# Exploring a nanobody interface on a Uma2 family endonuclease

The surface this nanobody covers includes one face of a helix, a phenylalanine in the loop just beyond it, and a second phenylalanine in a loop much later in the chain. It belongs to a Uma2 family endonuclease from Methylococcaceae, possibly a single domain of that protein. All structures and outcomes here come from computation, and none has been measured.

Target: MRLTHFLSALVFGKAIVSVQNPLQLGDLSEPEPDFTLLKPNADFYCSRHPNANDVLLLIEVADSSLSFDQNQKLRLYATHNIPEYWLMNLNDPCVEIYRQPHGDCYGEKTALRVGDSITLSQLDQITINIADIL

Starting nanobody: EVQLVESGGGLVQPGGSLRLSCAASGSISDILEMAWYRQAPGKGRELVAGINYLGRTIYADSVKGRFTISRDNAKNTLYLQMNSLRPEDTAVYYCAFIPIRPGSSRVIPYWGQGTLVTVSS

In silico complex, binder last:
Amino acid sequence: MRLTHFLSALVFGKAIVSVQNPLQLGDLSEPEPDFTLLKPNADFYCSRHPNANDVLLLIEVADSSLSFDQNQKLRLYATHNIPEYWLMNLNDPCVEIYRQPHGDCYGEKTALRVGDSITLSQLDQITINIADIL
Amino acid sequence: EVQLVESGGGLVQPGGSLRLSCAASGSISDILEMAWYRQAPGKGRELVAGINYLGRTIYADSVKGRFTISRDNAKNTLYLQMNSLRPEDTAVYYCAFIPIRPGSSRVIPYWGQGTLVTVSS
């Protein structure tokens, strides 16, 4: 709930915040990411589910760093060229930032903690302090 | 569930003014963003103005300086003051209340039925 309100206010007018809603990745995959920032769309994706080309940022929240399921999700998202993927680890509080998808992996990985900030790669006017989301 | 009723549309001469209202019934506690959209004949629906739960506003470039969005929290009513109207403002105007509902199959705003604004001499 806190992250939903934070993201909604932060990206107001620049992206649609989607929470646990279907994302169409190819013909066979339709995950429901915890949070997705989508390109603006006047019909709010009512006539079709968003696809990978609509995604500005994808966020998954997990109890731990890479579990088997989280590793599978990372490969799925990289394979479909999701441009920026965040894995929020609630137990070792950090945000793992993945960029530059290539094949089934990402070419860049950074782990950020309270005290760090980051500017979104697909919304370069938006900077987030990690303390505001952990 | 939220129901939205627009009013205030009509026929107006260029340069005139109209004030649109969108009255909401039902619980709006989940609503983070409210907006006015418009759709001219044969065109897609486009954003006109928006206001979020913190009171921050946005406007399409085509209406900046002429239109003002506002809300009355006590009445659960969204307003659009439209001044210096032009023929290109002719459209059906829709209000939208955008909820924060996780777990749906997609993002689904509440939409009004629309109110027609015609600007012609």

Numbering runs sequentially along each chain, without an antibody scheme, and residues belong to the binder unless marked as the target's.

At the start, L32 and Y53 lie against the helix at target H5, while I100 meets target T4. E33, N52, R56 and I58 gather around target F12. Target F44 is met by I98, V107 and P109 of CDR3, together with framework Y37 and W111. Each step makes one or two swaps in the template, meaning the best design so far.

## Step 1: Y53F/V107I

Y53F/V107I strengthens predicted binding to the target. In CDR2, Y53 lies against target H5 and A9 and hydrogen-bonds to the histidine's backbone. Phenylalanine loses the bond but keeps both contacts, suggesting that the ring matters more than the hydroxyl. In CDR3, residue 107 moves from target F44 to target S18 as it gains a carbon.

Elsewhere, framework R45 reaches target A42, and R106 loses its hydrogen bond to the backbone of target C46. Neither swap can take the credit alone, and both enter the template.

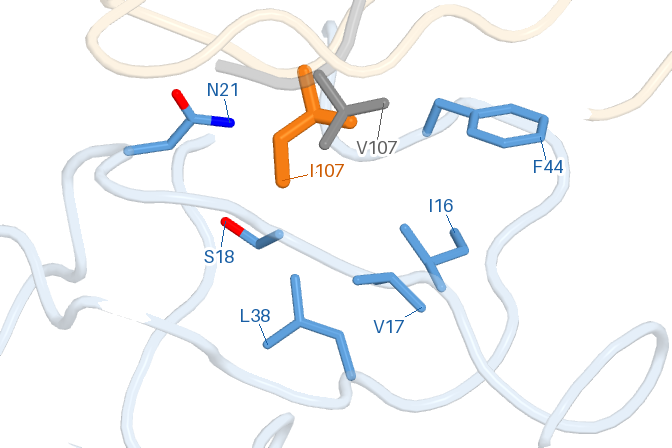
V107I near target V17, S18 and F44, with the old side chain in gray, the new one in orange and target residues in blue. These views use one predicted model apiece and draw its polar contacts as dashes; a bond that most other predictions lack is treated as absent in the text.

## Step 2: G50R/P109I

When G50R/P109I is introduced into the template, predicted binding declines sharply. G50 in CDR2 only grazes target F12, and P109 rests on target F44. The variant cannot be placed reliably, so its contacts are unknown. Arginine may crowd the space that glycine leaves open, or CDR3 may miss the proline's constraint. Neither swap is kept.

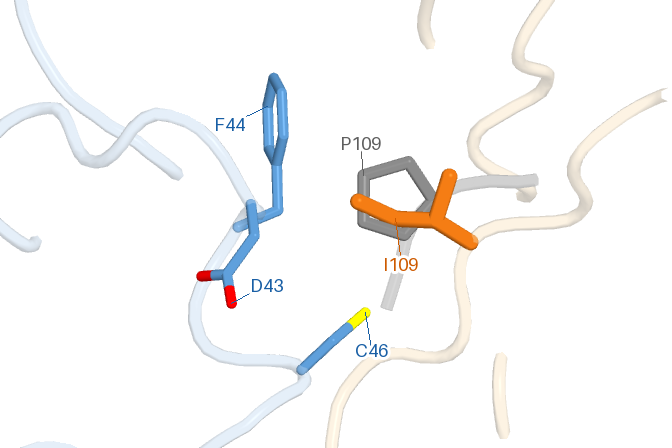
P109I beside target D43, F44 and C46.

## Step 3: L32G/P102L

Built from the template, the L32G/P102L variant is predicted to be much the weaker binder. Beforehand, L32 in CDR1 contacts target H5 and P102 in CDR3 contacts target V19; afterward, no convincing binding arrangement emerges. Glycine removes a nonpolar side chain from the helix face, and both swaps free up the backbone, so either could be responsible. The template stands.

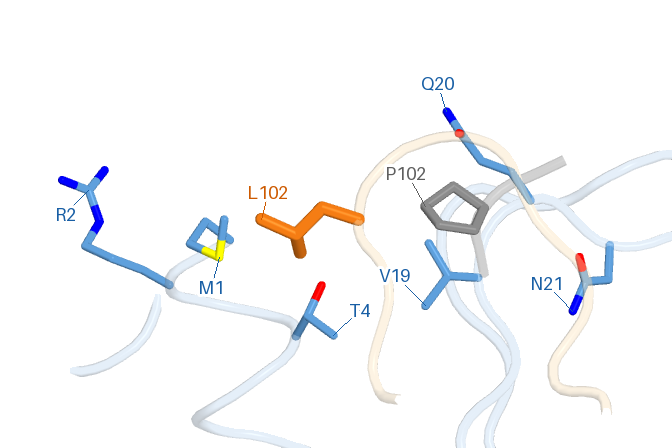
P102L near target V19, Q20 and N21, with the variant laid onto the template's pose.

## Step 4: I98Q

I98Q, at the base of CDR3, strongly disfavors binding in the model. Isoleucine sets a hydrocarbon surface against the ring of target F44, whereas the glutamine variant has no dependable placement. An amide is costly to bury without hydrogen-bond partners, which plausibly accounts for the loss. I98 stays.

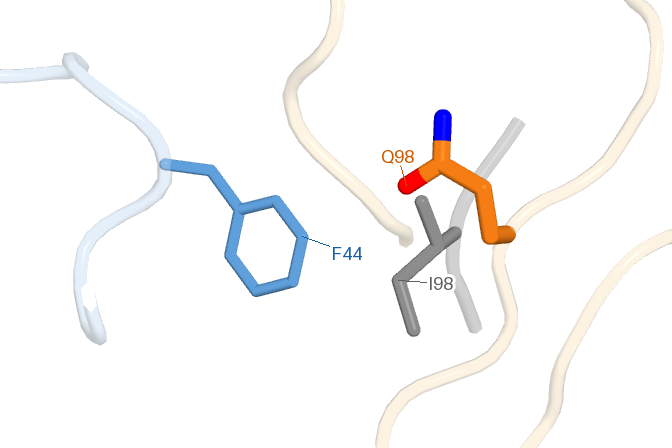
I98Q next to target F44.

## Step 5: L32D

L32D brings a large loss in predicted affinity. Leucine leans on target H5, and with aspartate the model cannot settle on a complex. A carboxylate might seem a natural partner for histidine, but histidine is often neutral, and aspartate gives up its water reluctantly. The position appears to need nonpolar contact, and the template keeps its leucine.

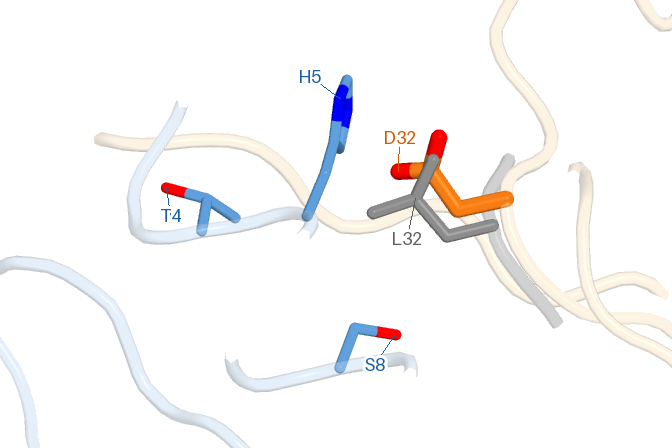
L32D beside target T4, H5 and S8.

## Step 6: S105P

With S105P, predicted affinity improves over the template. This CDR3 serine only brushes target P22, and proline just brushes target P22 and H49, so direct contact explains little. Next door, R106 regains its hydrogen bond to the backbone of target C46, while R45 leaves target A42. Proline restricts the backbone and may hold the loop in a useful shape. S105P is carried forward.

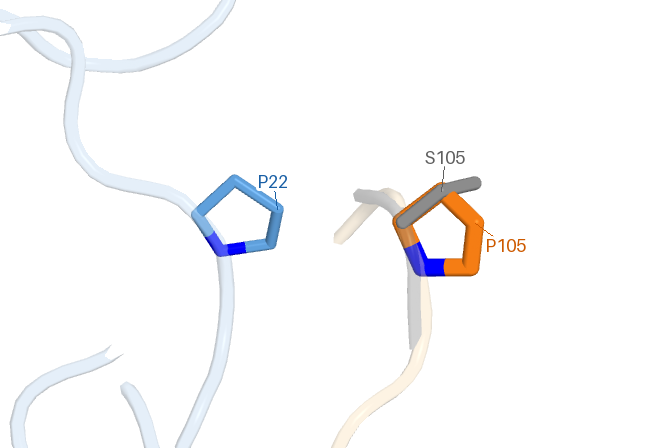
S105P near target P22.

## Step 7: I98Q

On the updated template, I98Q greatly weakens predicted binding. Glutamine hardly reaches target F44, against which isoleucine sits firmly. Further along CDR3, I100 loses target T4, and G103 loses its backbone-to-backbone hydrogen bond with target Q20. The contact at position 98 may therefore help seat the rest of the loop. The swap is dropped.

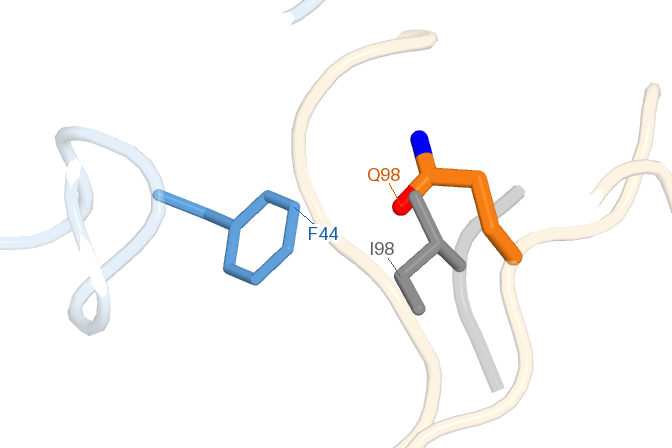
I98Q and the side chain of target F44.

## Step 8: S29T/I98Q

When S29T/I98Q goes into the template, modelled binding falls steeply. Position 29 in CDR1 makes no lasting target contact as either residue. Q98 does lie against target F44 this time, but the hydrogen bonds from G103 to target Q20 and from R106 to target C46 disappear. Given its effect alone, glutamine is the likely cause: reaching the ring seems insufficient when the side chain is polar. Both swaps are left behind.

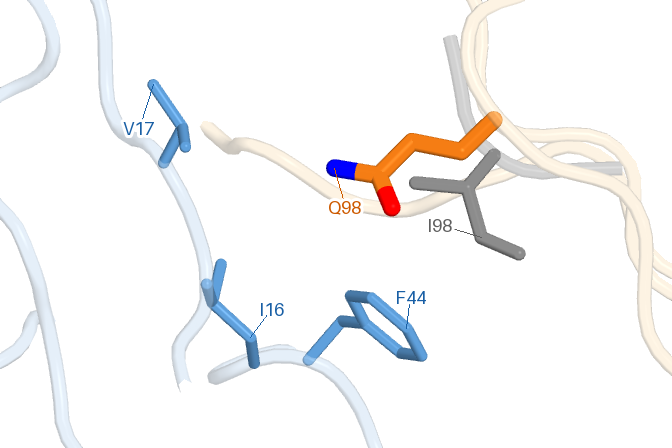
I98Q with target I16, V17 and F44.

## Step 9: N52S/I100F

The N52S/I100F variant is computed to bind far more weakly than the template. N52 in CDR2 contacts target F12, and I100 sits against target T4 and V19. The variant gives no trustworthy complex to compare. Serine may be too short for its contact, or phenylalanine too bulky for its site, and the pair cannot separate these explanations. The template is unchanged.

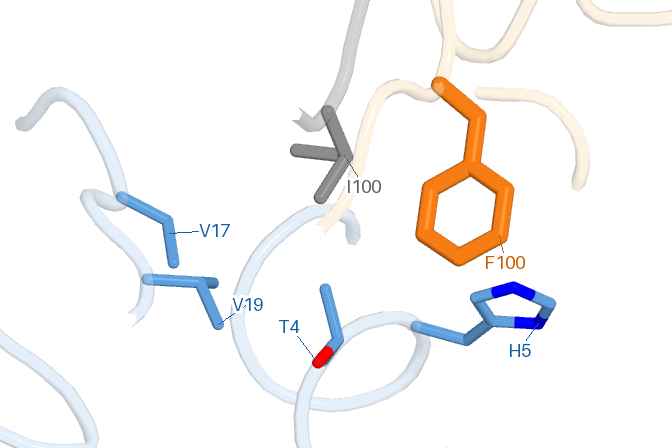
I100F among target T4, H5, V17 and V19.

## Step 10: E33R

E33R in CDR1 heavily disfavors predicted binding. Glutamate hydrogen-bonds to target S8 and lies alongside target F12; with arginine, the binder's placement becomes uncertain. The swap reverses the charge, lengthens the side chain and replaces a hydrogen-bond acceptor with a donor, any of which could spoil the fit. E33 is retained.

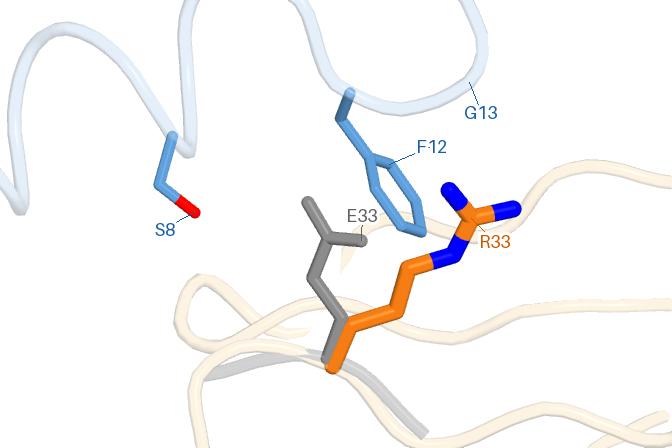
E33R near target S8, F12 and G13, with the variant superimposed on the template's pose.

## Step 11: P99A/I108V

P99A/I108V brings a large gain in predicted affinity. Neither CDR3 position holds a steady contact with the target before or after, yet the binder shifts. P102 leaves target V19, and G103 gives up its backbone hydrogen bonds to target V19 and Q20. In exchange, P105 settles on target V19, R106 hydrogen-bonds to the backbone of target Q20, and R45 returns to target A42.

The effect looks indirect. Releasing a proline and trimming a side chain may let the loop seat differently, though their separate contributions are unknown. The pair joins the template.

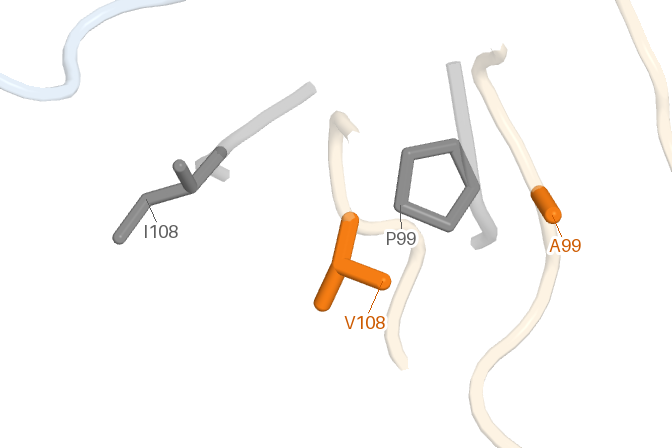
P99A and I108V, with no target residue close enough to be drawn.

## Step 12: F53N/R106I

With F53N/R106I, predicted affinity is diminished relative to the template. F53 covers target H5 and A9, whereas asparagine only skims the histidine. R106 bonds to the backbone of target Q20, lies against target N21 and forms a salt bridge with target E32. Isoleucine's side chain can make neither polar interaction and only grazes target V19 and N21. Both swaps remove plausible sources of binding, and neither is kept.

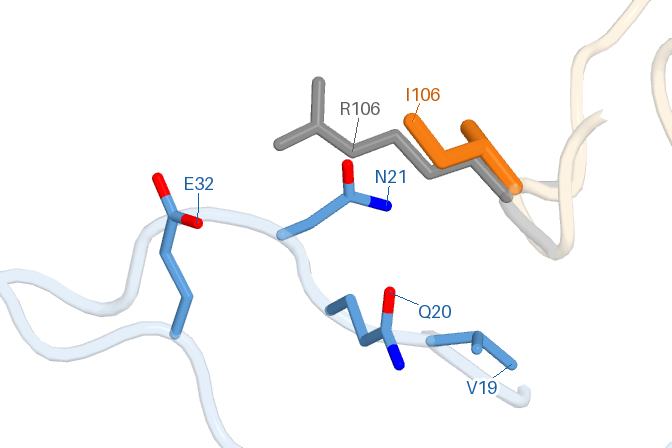
R106I near target V19, Q20, N21 and E32.

## Step 13: N52R/I100V

N52R/I100V severely weakens computed binding. In the template, N52 meets target F12 and I100 meets target T4, but the variant finds no reliable position. Arginine may be too large beside the phenylalanine, and valine may fall short of the threonine. As in step 9, these two positions change together, so we cannot tell which is the sensitive one. Both stay as they were.

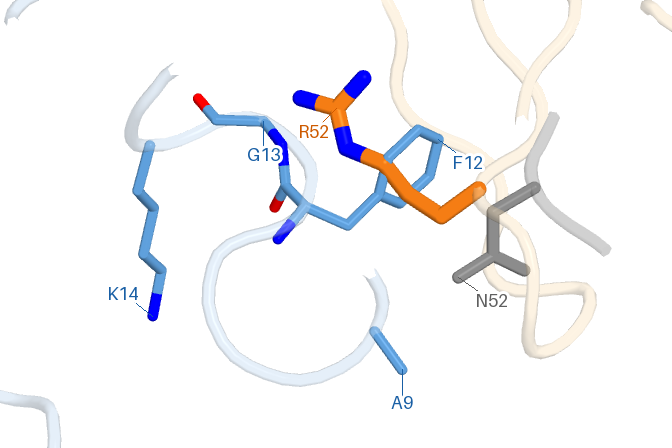
N52R near target A9, F12, G13 and K14, with the variant laid onto the template's pose.

## Step 14: I98F/P109Y

When I98F/P109Y is introduced, predicted binding declines. Both new rings contact target F44, as their predecessors do. Around them, however, Y37 and R45 lose target A42, and further off R106 loses target N21 while P105 picks up target Q20. The added bulk may hold the framework away from the target loop, offsetting any benefit from aromatic contact. The pair is set aside.

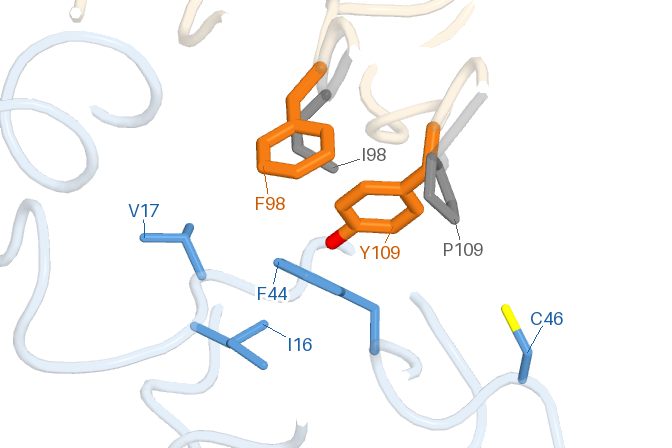
I98F and P109Y with target I16, V17, F44 and C46.

## Step 15: G50Q/R56I

The G50Q/R56I variant is predicted to be about as strong a binder as the template. Glutamine makes a real contact with target F12, which glycine scarcely reaches, and isoleucine takes over arginine's contact with that ring. P105 and R106 gain packing against target Q20, while R45 loses target A42. This part of CDR2 seems to have some latitude, and the charge at 56 appears dispensable in this pairing. With no clear gain, the template stays.

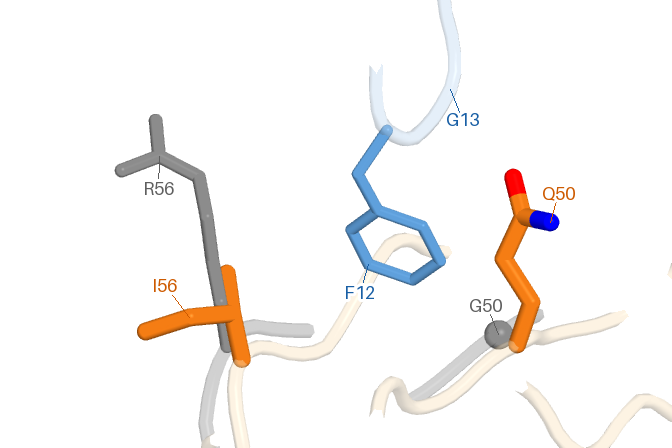
G50Q and R56I beside target F12 and G13.

## Step 16: L32P/I107R

L32P/I107R, spanning CDR1 and CDR3, strongly disfavors modelled binding. In the template, L32 contacts target H5 and S8, and I107 now nestles against target T4, V17 and V19. The variant docks differently, with P32 making no stable contact and R107 lying against target T79. A charged group probably suits the two valines poorly, and proline may distort CDR1, so either could drive the move. Neither is adopted.

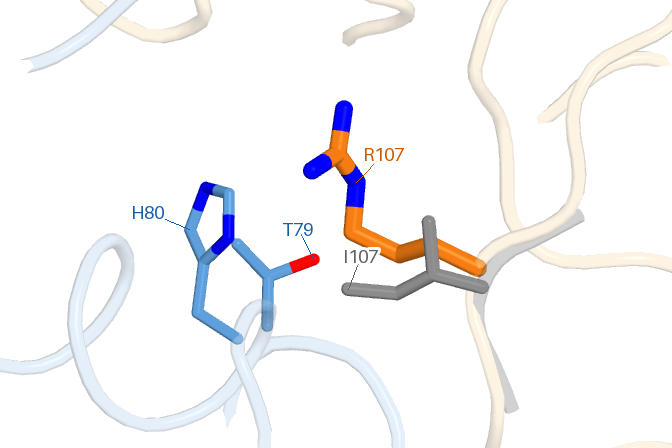
I107R near target T79 and H80, with the old binder laid onto the new pose.

## Step 17: S29T/I98L

S29T/I98L gives essentially no change in predicted affinity. Residue 29 again has no steady partner, and leucine preserves the contact with target F44, although R106 loses target N21. The useful comparison is step 8, where S29T accompanies glutamine, albeit on an earlier template. Leucine and glutamine are similar in size, so nonpolar character is probably what position 98 needs. The template keeps S29 and I98.

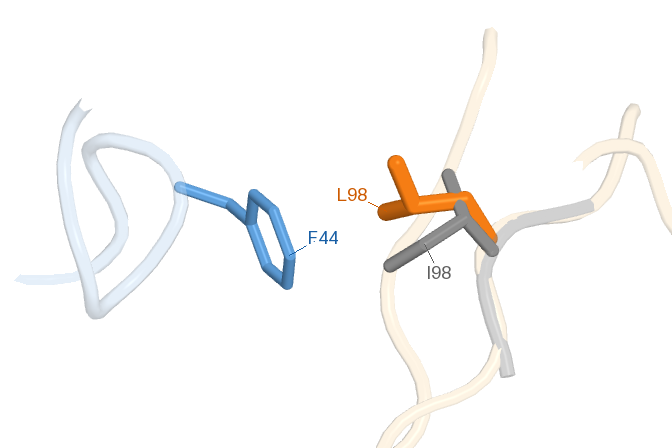
I98L next to target F44.

## Step 18: L32P

With L32P alone, predicted affinity drops far below the template's. Proline makes only glancing contact with target H5 and S8, both of which leucine covers. D30 now contacts and hydrogen-bonds to target H5, and P105 trades target V19 for target Q20, but I100 loses target T4 and R45 loses target A42. Proline is thus enough for a large loss, perhaps through its short reach or its effect on the backbone, which leaves the role of I107R in step 16 unresolved. L32 stays.

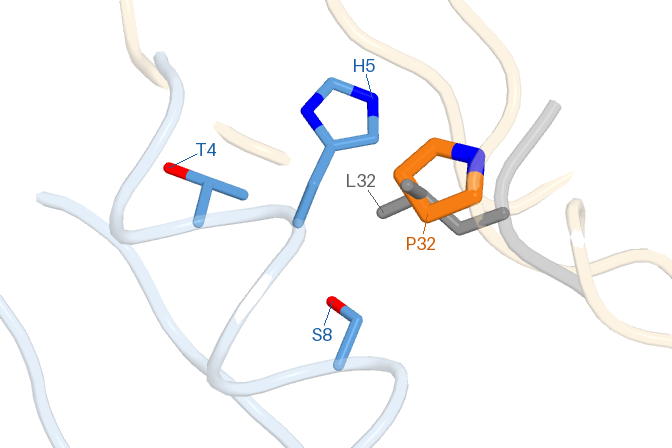
L32P beside target T4, H5 and S8.

## The final design: Y53F/P99A/S105P/V107I/I108V

The best design is the template from step 11, combining the swaps of steps 1, 6 and 11. It is predicted to bind far better than the starting nanobody, and its interface is modelled with confidence.

Final nanobody: EVQLVESGGGLVQPGGSLRLSCAASGSISDILEMAWYRQAPGKGRELVAGINFLGRTIYADSVKGRFTISRDNAKNTLYLQMNSLRPEDTAVYYCAFIAIRPGSPRIVPYWGQGTLVTVSS

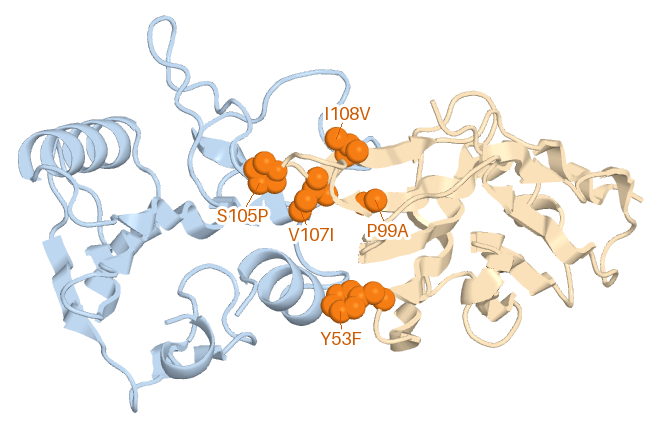
The whole final complex, with the target in pale blue, the binder in pale orange and the side chains that differ from the start as orange spheres.

## What this target wants from a binder

Around target F44, the predictions favor a medium-sized aliphatic residue at 98, isoleucine or leucine, alongside P109, Y37 and W111. Glutamine at 98 is consistently disfavored, and a pair of aromatics at 98 and 109 also loses ground.

Along the target helix, they favor leucine at 32 over aspartate or proline, and probably an aromatic ring at 53. Beside target F12, glutamate at 33 is much preferred to arginine. Positions 50 and 56 tolerate glutamine and isoleucine together, whereas variants carrying arginine at 50 or 52 fare badly, though each includes a second swap.

In CDR3, the favored arrangement puts nonpolar I100, P105 and I107 over target T4, V17 and V19, with R106 reaching the backbone of target Q20 and the carboxylate of target E32. Resizing 100, charging 107 and removing the arginine at 106 all warrant caution, on the evidence of paired swaps only. Loop shape appears to matter as well: the predictions favor proline at 105 and the combination of A99 and V108, two residues that make no steady contact with the target themselves.